# Reading a nanobody interface on the toxin RelE

The surface that this nanobody covered was largely helical, with a run of acidic side chains beside a patch of aromatic and aliphatic ones. It belonged to the addiction module toxin RelE from unclassified Elusimicrobiota, of which our sequence may be one domain. All structures and binding effects here were computed, and none was tested by experiment.

Target sequence: MPAQLKYEDILIHAGHYFAAEWYFTAEGRVPAFDYYSVLSELDQDRFDDLIRYFCDAKPGTLMPKTFYRIEDPVHKIYALKPRDERFFTFTTLDAKIIVTNAYHKHSQQMTKADMECLETAARCKRDYLRRAKDGTYYEKR

Starting nanobody: DVQLQASGGGSVQAGGSLRLSCVASQNISNFRRVGWYRQVPGSQRERVALIYINLINYAGSVEGRFTISRDNAKNSIYLQMNNLKPEDSAVYYCRAYDGGAYWGQGTQVTVSS

Co-folded model of the target and the binder:
Amino acid sequence: MPAQLKYEDILIHAGHYFAAEWYFTAEGRVPAFDYYSVLSELDQDRFDDLIRYFCDAKPGTLMPKTFYRIEDPVHKIYALKPRDERFFTFTTLDAKIIVTNAYHKHSQQMTKADMECLETAARCKRDYLRRAKDGTYYEKR
Amino acid sequence: DVQLQASGGGSVQAGGSLRLSCVASQNISNFRRVGWYRQVPGSQRERVALIYINLINYAGSVEGRFTISRDNAKNSIYLQMNNLKPEDSAVYYCRAYDGGAYWGQGTQVTVSS
């Protein structure tokens, strides 16, 4: 982990079935938190509620598509959907949901910029998986 | 059921400092998000600073001048405001959230030039 980050800084919620974490870059940036931090308190509250709902729901529970939907079936990127905000996520085999980045949905159609955000989520997932496998993502034990 | 009491406001000259305090009526150590907001009459309330667990974010207009902190042993949230400017004059509100939102009553900060 970068020197300015500790695990407690990136942990969003340790739920009954899943733990939710902010993804962070090798440089110590936290893109989804940076986005979250400028949202209205209403949208922040809704994000927090969706995270809690996801992490505390029994695995296999169907979540309404209005709250949680697949966005990239190839890379298995899902979005948590607090109102008009889209937070990209992926799950791990050790029961984590990793929140990579986000965008504001202005219309029913994804713009080129929106699709770039989805491509960014896929890159963040690849970086996470590589660094987690190499033992360079989390603190050494 | 959680009540928040904000205090520490007052009048200061530009360049001065104030420390705002917000005391909760019960343990807030497990609250995920705490923050300070401010409002000028006729305007929307704006975020000044927030703590999300241990990550901190400031509004750009106060970054480098204000410091948010929490003391879980005292059930308190603080805002140290340094190098105050007239545009910082507002009613300041503390807020805590963990499945429900709780607001303090507000404390007036007035900065004269």
């Amino acid at each position: 982990m970068p020197a300015q980050l500790k695990y407690e800084d990136i942990l969003i919620h340790a739920g009954h079935y899943f733990a939710a974490e902010w993804y962070f870059t090798a440089e110590g940036r936290v893109p989804a938190f940076d986005y979250y931090s400028v949202l209205s308190e209403l949208d922040q509250d809704r994000f927090d509620d969706l995270i809690r709902y996801f992490c505390d729901a029994k695995p296999g529970t169907l979540m309404p598509k209005t709250f949680y939907r697949i966005e990239d079936p190839v890379h298995k990127i899902y979005a948590l959907k607090p109102r008009d905000e889209r937070f990209f996520t992926f799950t791990t085999l050790d029961a984590k949901i990793i929140v990579t980045n986000a965008y504001h949905k202005h219309s029913q159609q994804m713009t080129k910029a929106d699709m770039e955000c989805l491509e960014t989520a896929a890159r963040c997932k690849r970086d996470y998986l590589r660094r987690a496998k190499d033992g360079t993502y989390y603190e050494k034990r | 059921d959680v009540q928040l009491q904000a205090s520490g406001g007052g009048s200061v000259q530009a360049g001065g400092s104030l420390r705002l305090s917000c005391v909760a009526s019960q343990n807030i150590s497990n609250f995920r998000r705490v923050g300070w907001y401010r409002q000028v009459p006729g305007s929307q309330r704006e975020r000044v600073a927030l703590i999300y667990i241990n990550l901190i974010n400031y509004a750009g207009s106060v970054e480098g001048r204000f410091t948010i902190s929490r003391d879980n042993a005292k059930n308190s949230i603080y805002l140290q405001m340094n190098n105050l400017k007239p545009e910082d004059s507002a009613v300041y509100y503390c807020r805590a959230y963990d499945g429900g939102a709780y607001w303090g009553q507000g404390t007036q900060v007035t900065v004269s030039s």

Numbering ran sequentially along each chain, with no antibody scheme. At the outset, the binder's CDR2 lay across target Ile12, Trp22, Phe33 and Tyr36, while CDR1 and CDR3 met target Asp45, Asp48 and Asp49. Each candidate was compared with the parent sequence, meaning the best design up to that point.

## N54D

Our first candidate, N54D in CDR2, had weaker predicted binding. Binder Asn54 had packed against target Asp9. The new pose was uncertain, but placing one carboxylate beside another plausibly caused repulsion.

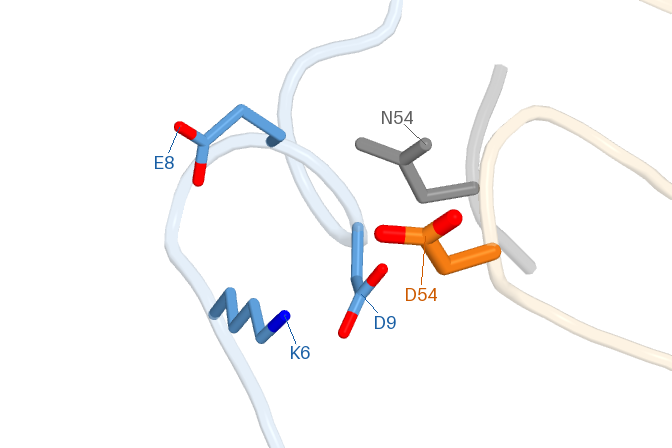
N54D near target Glu8 and Asp9, with the old side chain gray, the new one orange and target residues blue. These views use one predicted model apiece and draw its polar contacts as dashes; some don't hold up in repeat predictions, and the text doesn't count them.

## R32L and R33L

Changing CDR1 with R32L and R33L was expected to hurt. Binder Arg32 had hydrogen-bonded to target His13 and the Ile12 backbone. Binder Arg33 had hydrogen-bonded to target Tyr36 and Gln44 and formed salt bridges with Asp45 and Asp48. Leucine side chains can do neither, although without a reliable pose or separate changes, we could not apportion the loss.

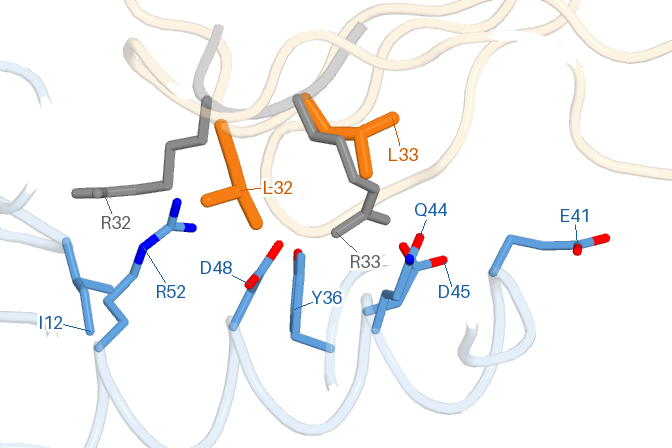
R32L and R33L laid onto the parent's pose, near target Ile12, Tyr36, Asp45 and Asp48.

## G99N

G99N in CDR3 left predicted affinity about the same. Binder Gly99 had only grazed target Asp49 and Arg52, and the asparagine candidate could not be placed with confidence. We kept glycine.

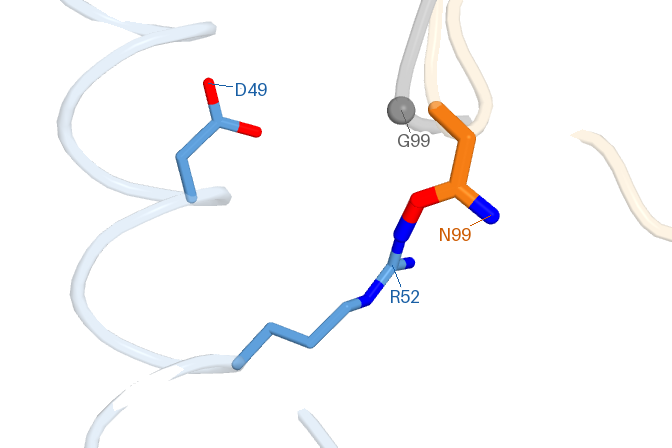
G99N beside target Asp49 and Arg52.

## L50S and Y52F

Together, L50S and Y52F in CDR2 made little difference to predicted binding. Binder Leu50 had rested on target Ser37, whereas serine found no steady partner. Phe52 retained the tyrosine's packing on target Ile12, Trp22, Phe33 and Tyr36 but lost its hydrogen bond to Asp48. New hydrogen bonds from binder Arg32 and Arg47 may have compensated. Neither change was retained.

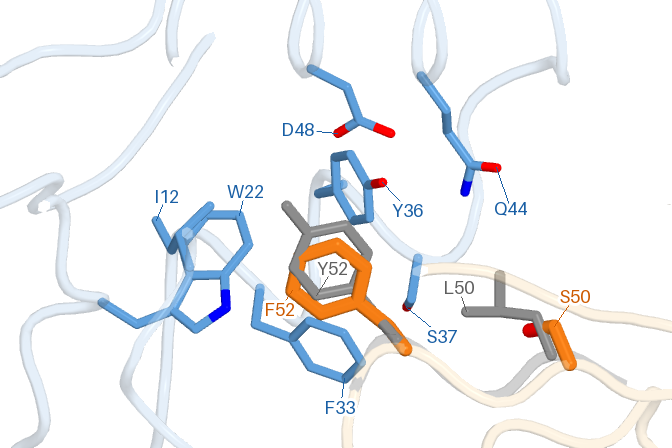
L50S and Y52F among target Trp22, Phe33, Tyr36, Ser37 and Asp48.

## I53R

Predicted affinity held roughly steady with I53R. The binder traded packing on target Ile12 for hydrogen bonds to the backbone of Leu11 and Ile12, apparently an even exchange. The parent sequence stayed.

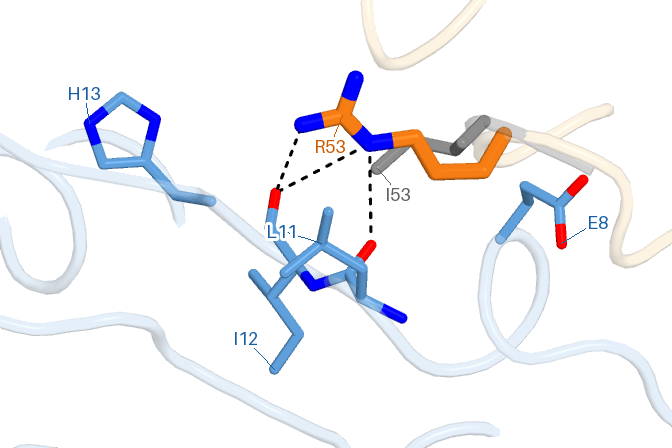
I53R beside target Leu11 and Ile12.

## Y52H

Y52H was predicted to improve binding greatly. Binder His52 still packed on target Ile12 and Tyr36 and hydrogen-bonded to Asp48. It gave up Trp22 and Phe33 but added a hydrogen bond to Tyr36, while binder Asn54 gained one to the target's Glu8 backbone. A compact ring with two nitrogens may have suited this boundary between aromatic and acidic surface. This candidate became the parent sequence.

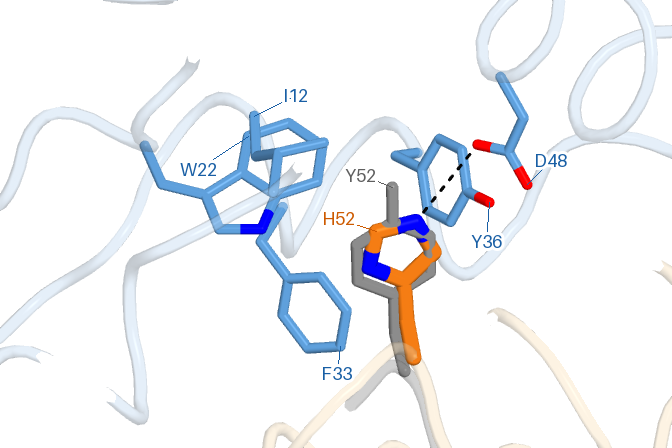
Y52H among target Ile12, Trp22, Phe33, Tyr36 and Asp48.

## A101L

With A101L in CDR3, predicted affinity decreased sharply. Binder Ala101 had just brushed target Asp45, and leucine made no lasting contact. The contacts did not explain so large a loss.

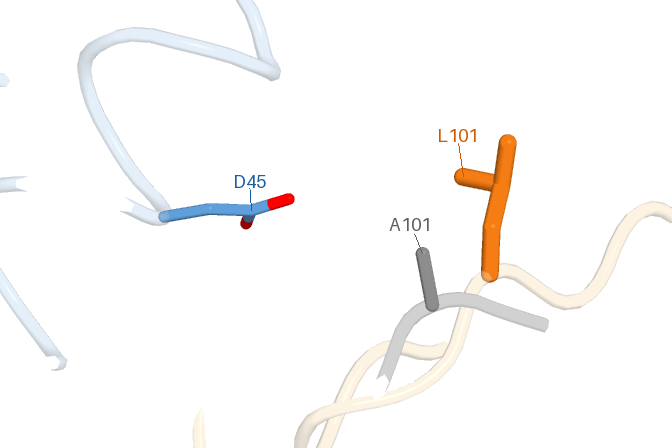
A101L near target Asp45.

## I53V and N54R

The pair I53V and N54R gave much stronger predicted binding. Binder Val53 packed on target Ile12, as isoleucine had. Asn54 had touched target Asp9 and hydrogen-bonded to the Glu8 backbone; Arg54 packed on both residues and formed a salt bridge with Asp9. Binder His52 also shifted its packing from Ile12 to Trp22. Charge pairing was an attractive explanation, but this candidate could not separate the two changes. Both entered the parent sequence.

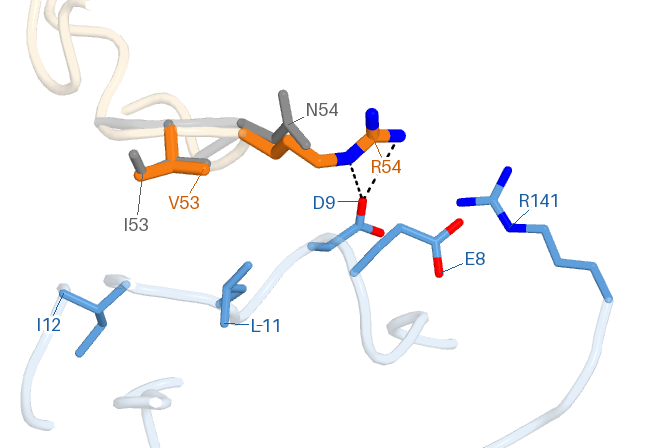
I53V and N54R beside target Glu8, Asp9 and Ile12.

## L55N and Y97N

L55N in CDR2 and Y97N in CDR3 were expected to hurt badly. Binder Leu55 had packed on target Asp9, Trp22 and Phe33, while Tyr97 had lain against Asp45 and hydrogen-bonded to Asp49. No dependable pose emerged. Asparagine might have been too polar for the first site, too short for the second, or both.

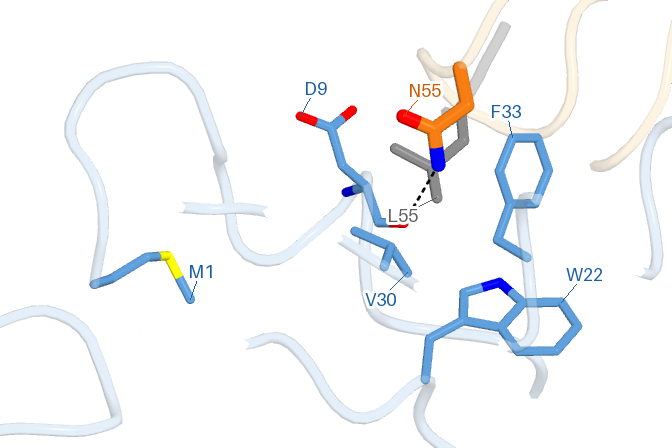
L55N near target Asp9, Trp22 and Phe33.

## A101H

A101H was predicted to impair binding severely. Unlike alanine, binder His101 hydrogen-bonded to target Asp45 and packed on Asp45 and Asp48, but binder His52 lost its hydrogen bond to Asp48. Added contacts were therefore no guarantee of a gain. Since leucine had also fared poorly, this position may simply have had little tolerance for bulk.

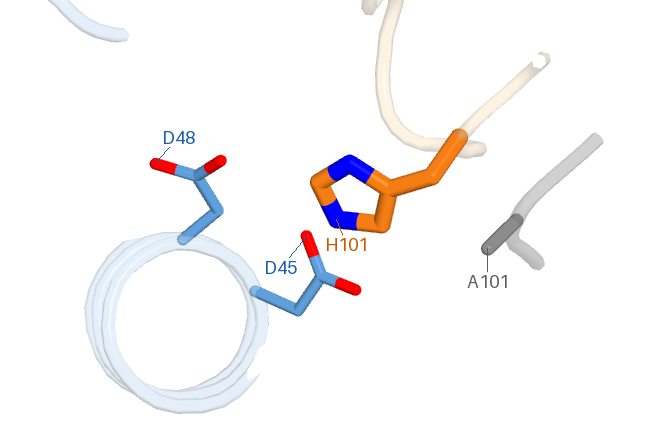
A101H beside target Asp45 and Asp48.

## L55Y

Predicted binding was far weaker with L55Y. The pose was too uncertain to interpret, but tyrosine's larger, rigid ring may not have fitted where binder Leu55 had nestled against target Trp22 and Phe33.

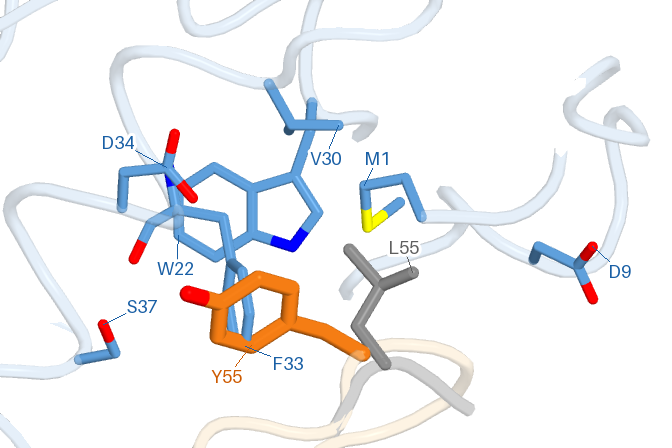
L55Y laid onto the parent's pose, near target Asp9, Trp22 and Phe33.

## H52I

H52I brought a large decrease in predicted affinity. Binder Ile52 packed on target Phe33, Tyr36 and Ser37, but lacked histidine's Trp22 contact and its hydrogen bonds to Tyr36 and Asp48. Binder Leu50, Leu55 and Asn57 each lost an aromatic contact too, despite gains elsewhere. Hydrophobic bulk seemed a poor substitute for a small polar ring.

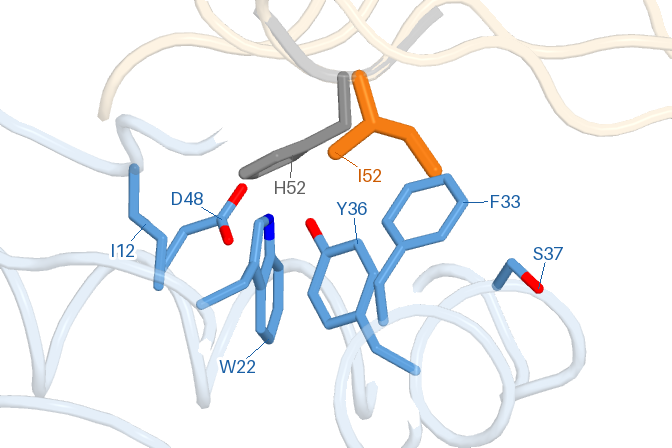
H52I among target Trp22, Phe33, Tyr36, Ser37 and Asp48.

## R54T

R54T was expected to hurt. Binder Thr54 hydrogen-bonded to target Asp9 and to the backbone of Glu8 and Asp9, but lost arginine's salt bridge and its packing on Asp9. Either charge or reach could have mattered.

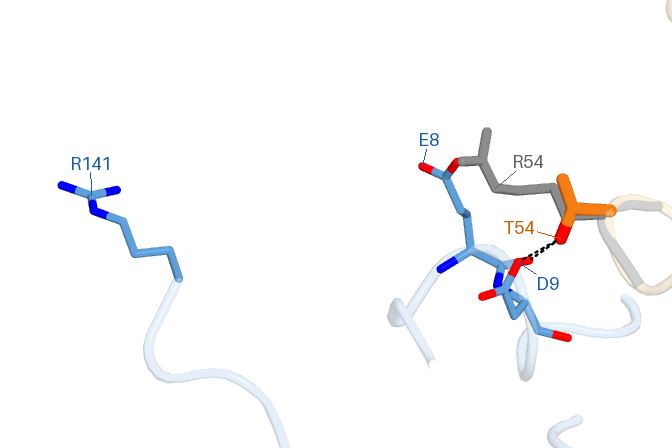
R54T beside target Glu8 and Asp9.

## R54Q

With R54Q, predicted binding was essentially unchanged. Binder Gln54 kept only the packing on target Asp9, and binder Arg32 gained a hydrogen bond to His13. The salt bridge thus looked dispensable, and a long polar side chain may have been the more useful feature. Arginine remained in the parent sequence.

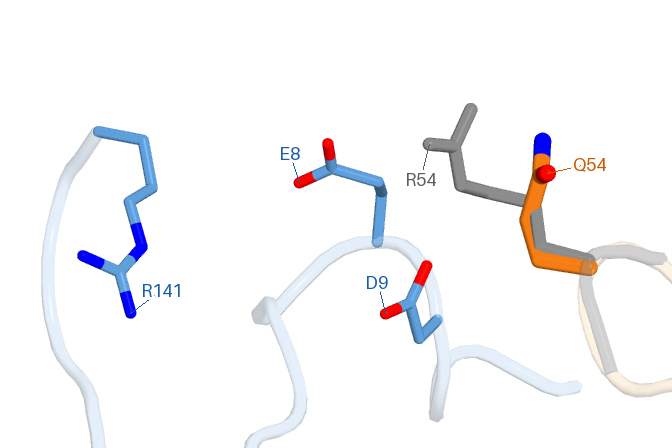
R54Q beside target Glu8 and Asp9.

## R33K and Y97S

Predicted affinity decreased when R33K was combined with Y97S. Binder Lys33 preserved arginine's hydrogen bonds and salt bridges, but not its packing on target Tyr36 and Gln44. Ser97 lost tyrosine's hold on target Asp45 and Asp49, and binder His52 slipped off Trp22. Lost packing was a plausible cause, though neither change could be singled out.

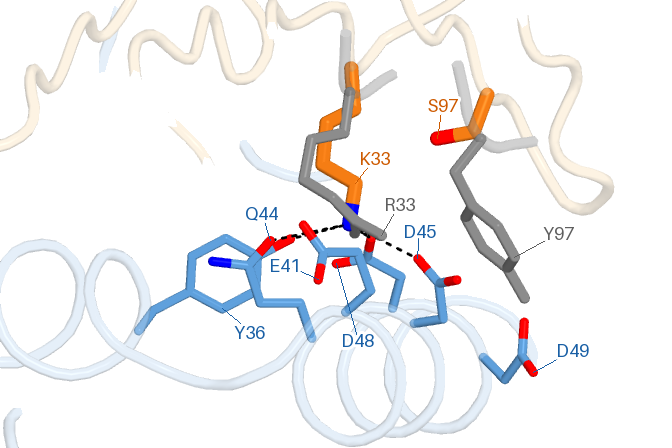
R33K and Y97S near target Tyr36, Gln44, Asp45, Asp48 and Asp49.

## L50Q

L50Q was expected neither to help nor to hurt appreciably. Binder Leu50 had by now been packing on target Phe33, whereas glutamine only skimmed Tyr36, Ser37 and Gln44. New contacts from binder Arg32 and Arg47 perhaps offset that loss. Leucine stayed.

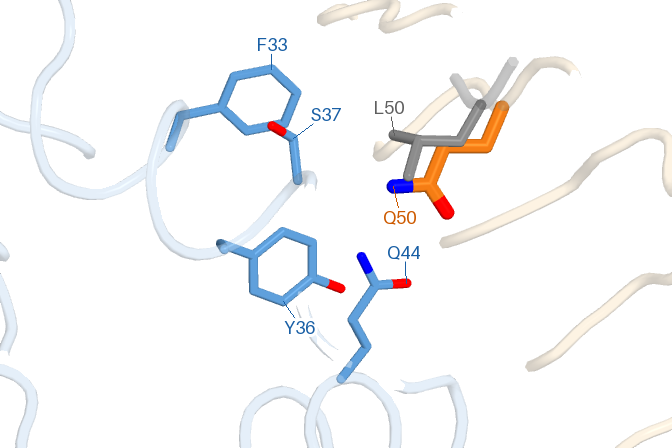
L50Q near target Phe33, Tyr36, Ser37 and Gln44.

## R32Y

R32Y was predicted to improve binding. In the parent sequence, binder Arg32 had made only glancing contact with target Ile12 and His13, while Tyr32 packed on Asp48 and Arg52. The starting model had also placed Arg32 near that target arginine, so a neutral ring may have added packing while avoiding repulsion. We carried this change forward.

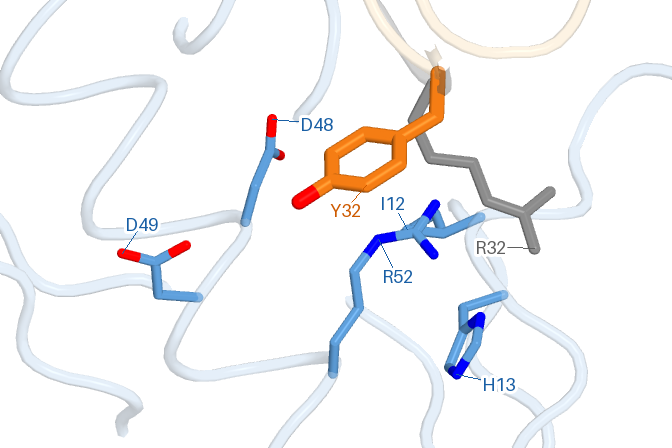
R32Y among target Ile12, His13, Asp48 and Arg52.

## N57Y

N57Y in CDR2 left predicted binding much as it was. Binder Tyr57 kept asparagine's packing on target Phe33 and Ser37 and reached Val38. Framework contacts with target Glu41 increased, but binder Leu50 lost Phe33. With no net gain, the change was set aside.

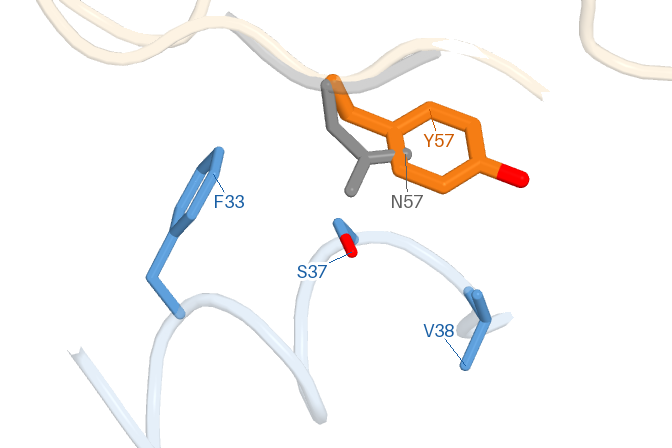
N57Y beside target Phe33, Ser37 and Val38.

## R32Y, Y52H, I53V and N54R together

The best design carried these four changes. It had a confidently modeled interface and much stronger predicted binding than the starting nanobody.

Final sequence: DVQLQASGGGSVQAGGSLRLSCVASQNISNFYRVGWYRQVPGSQRERVALIHVRLINYAGSVEGRFTISRDNAKNSIYLQMNNLKPEDSAVYYCRAYDGGAYWGQGTQVTVSS

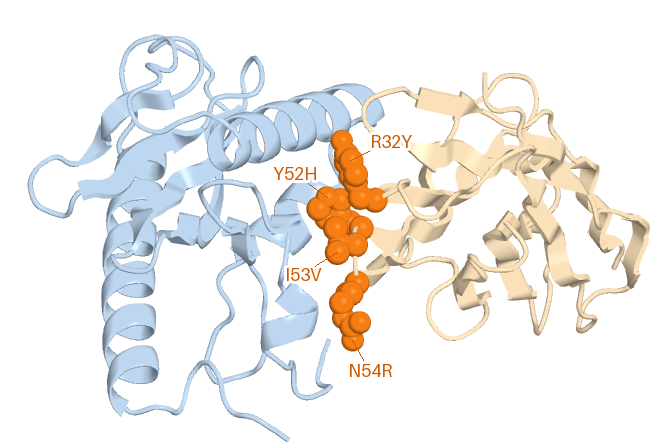
The final complex, with the target pale blue, the binder pale orange and side chains that differ from the start as orange spheres.

So what did this target want? Around its aromatic patch, the predictions favored a close fit: histidine at binder position 52, hydrogen-bonding to target Tyr36 and Asp48, and leucine at 55, against Trp22 and Phe33. Beside target Asp9, they favored a long polar side chain at binder position 54, either arginine or glutamine, with neighboring Val53 resting on Ile12.

Along the acidic helix, the favored design used binder Arg33 for salt bridges to target Asp45 and Asp48, and Tyr97 to reach Asp49, although neither was changed alone. Binder Arg45 and Arg95 supplied further salt bridges but were never varied. Tyrosine at binder position 32 suited the meeting point of target Asp48 and Arg52, while positions 50, 53, 57 and 99 appeared more forgiving.

Finally, the predictions argued against aspartate or threonine at binder position 54, isoleucine at 52, tyrosine at 55, and bulky replacements for Ala101, even one that added contacts.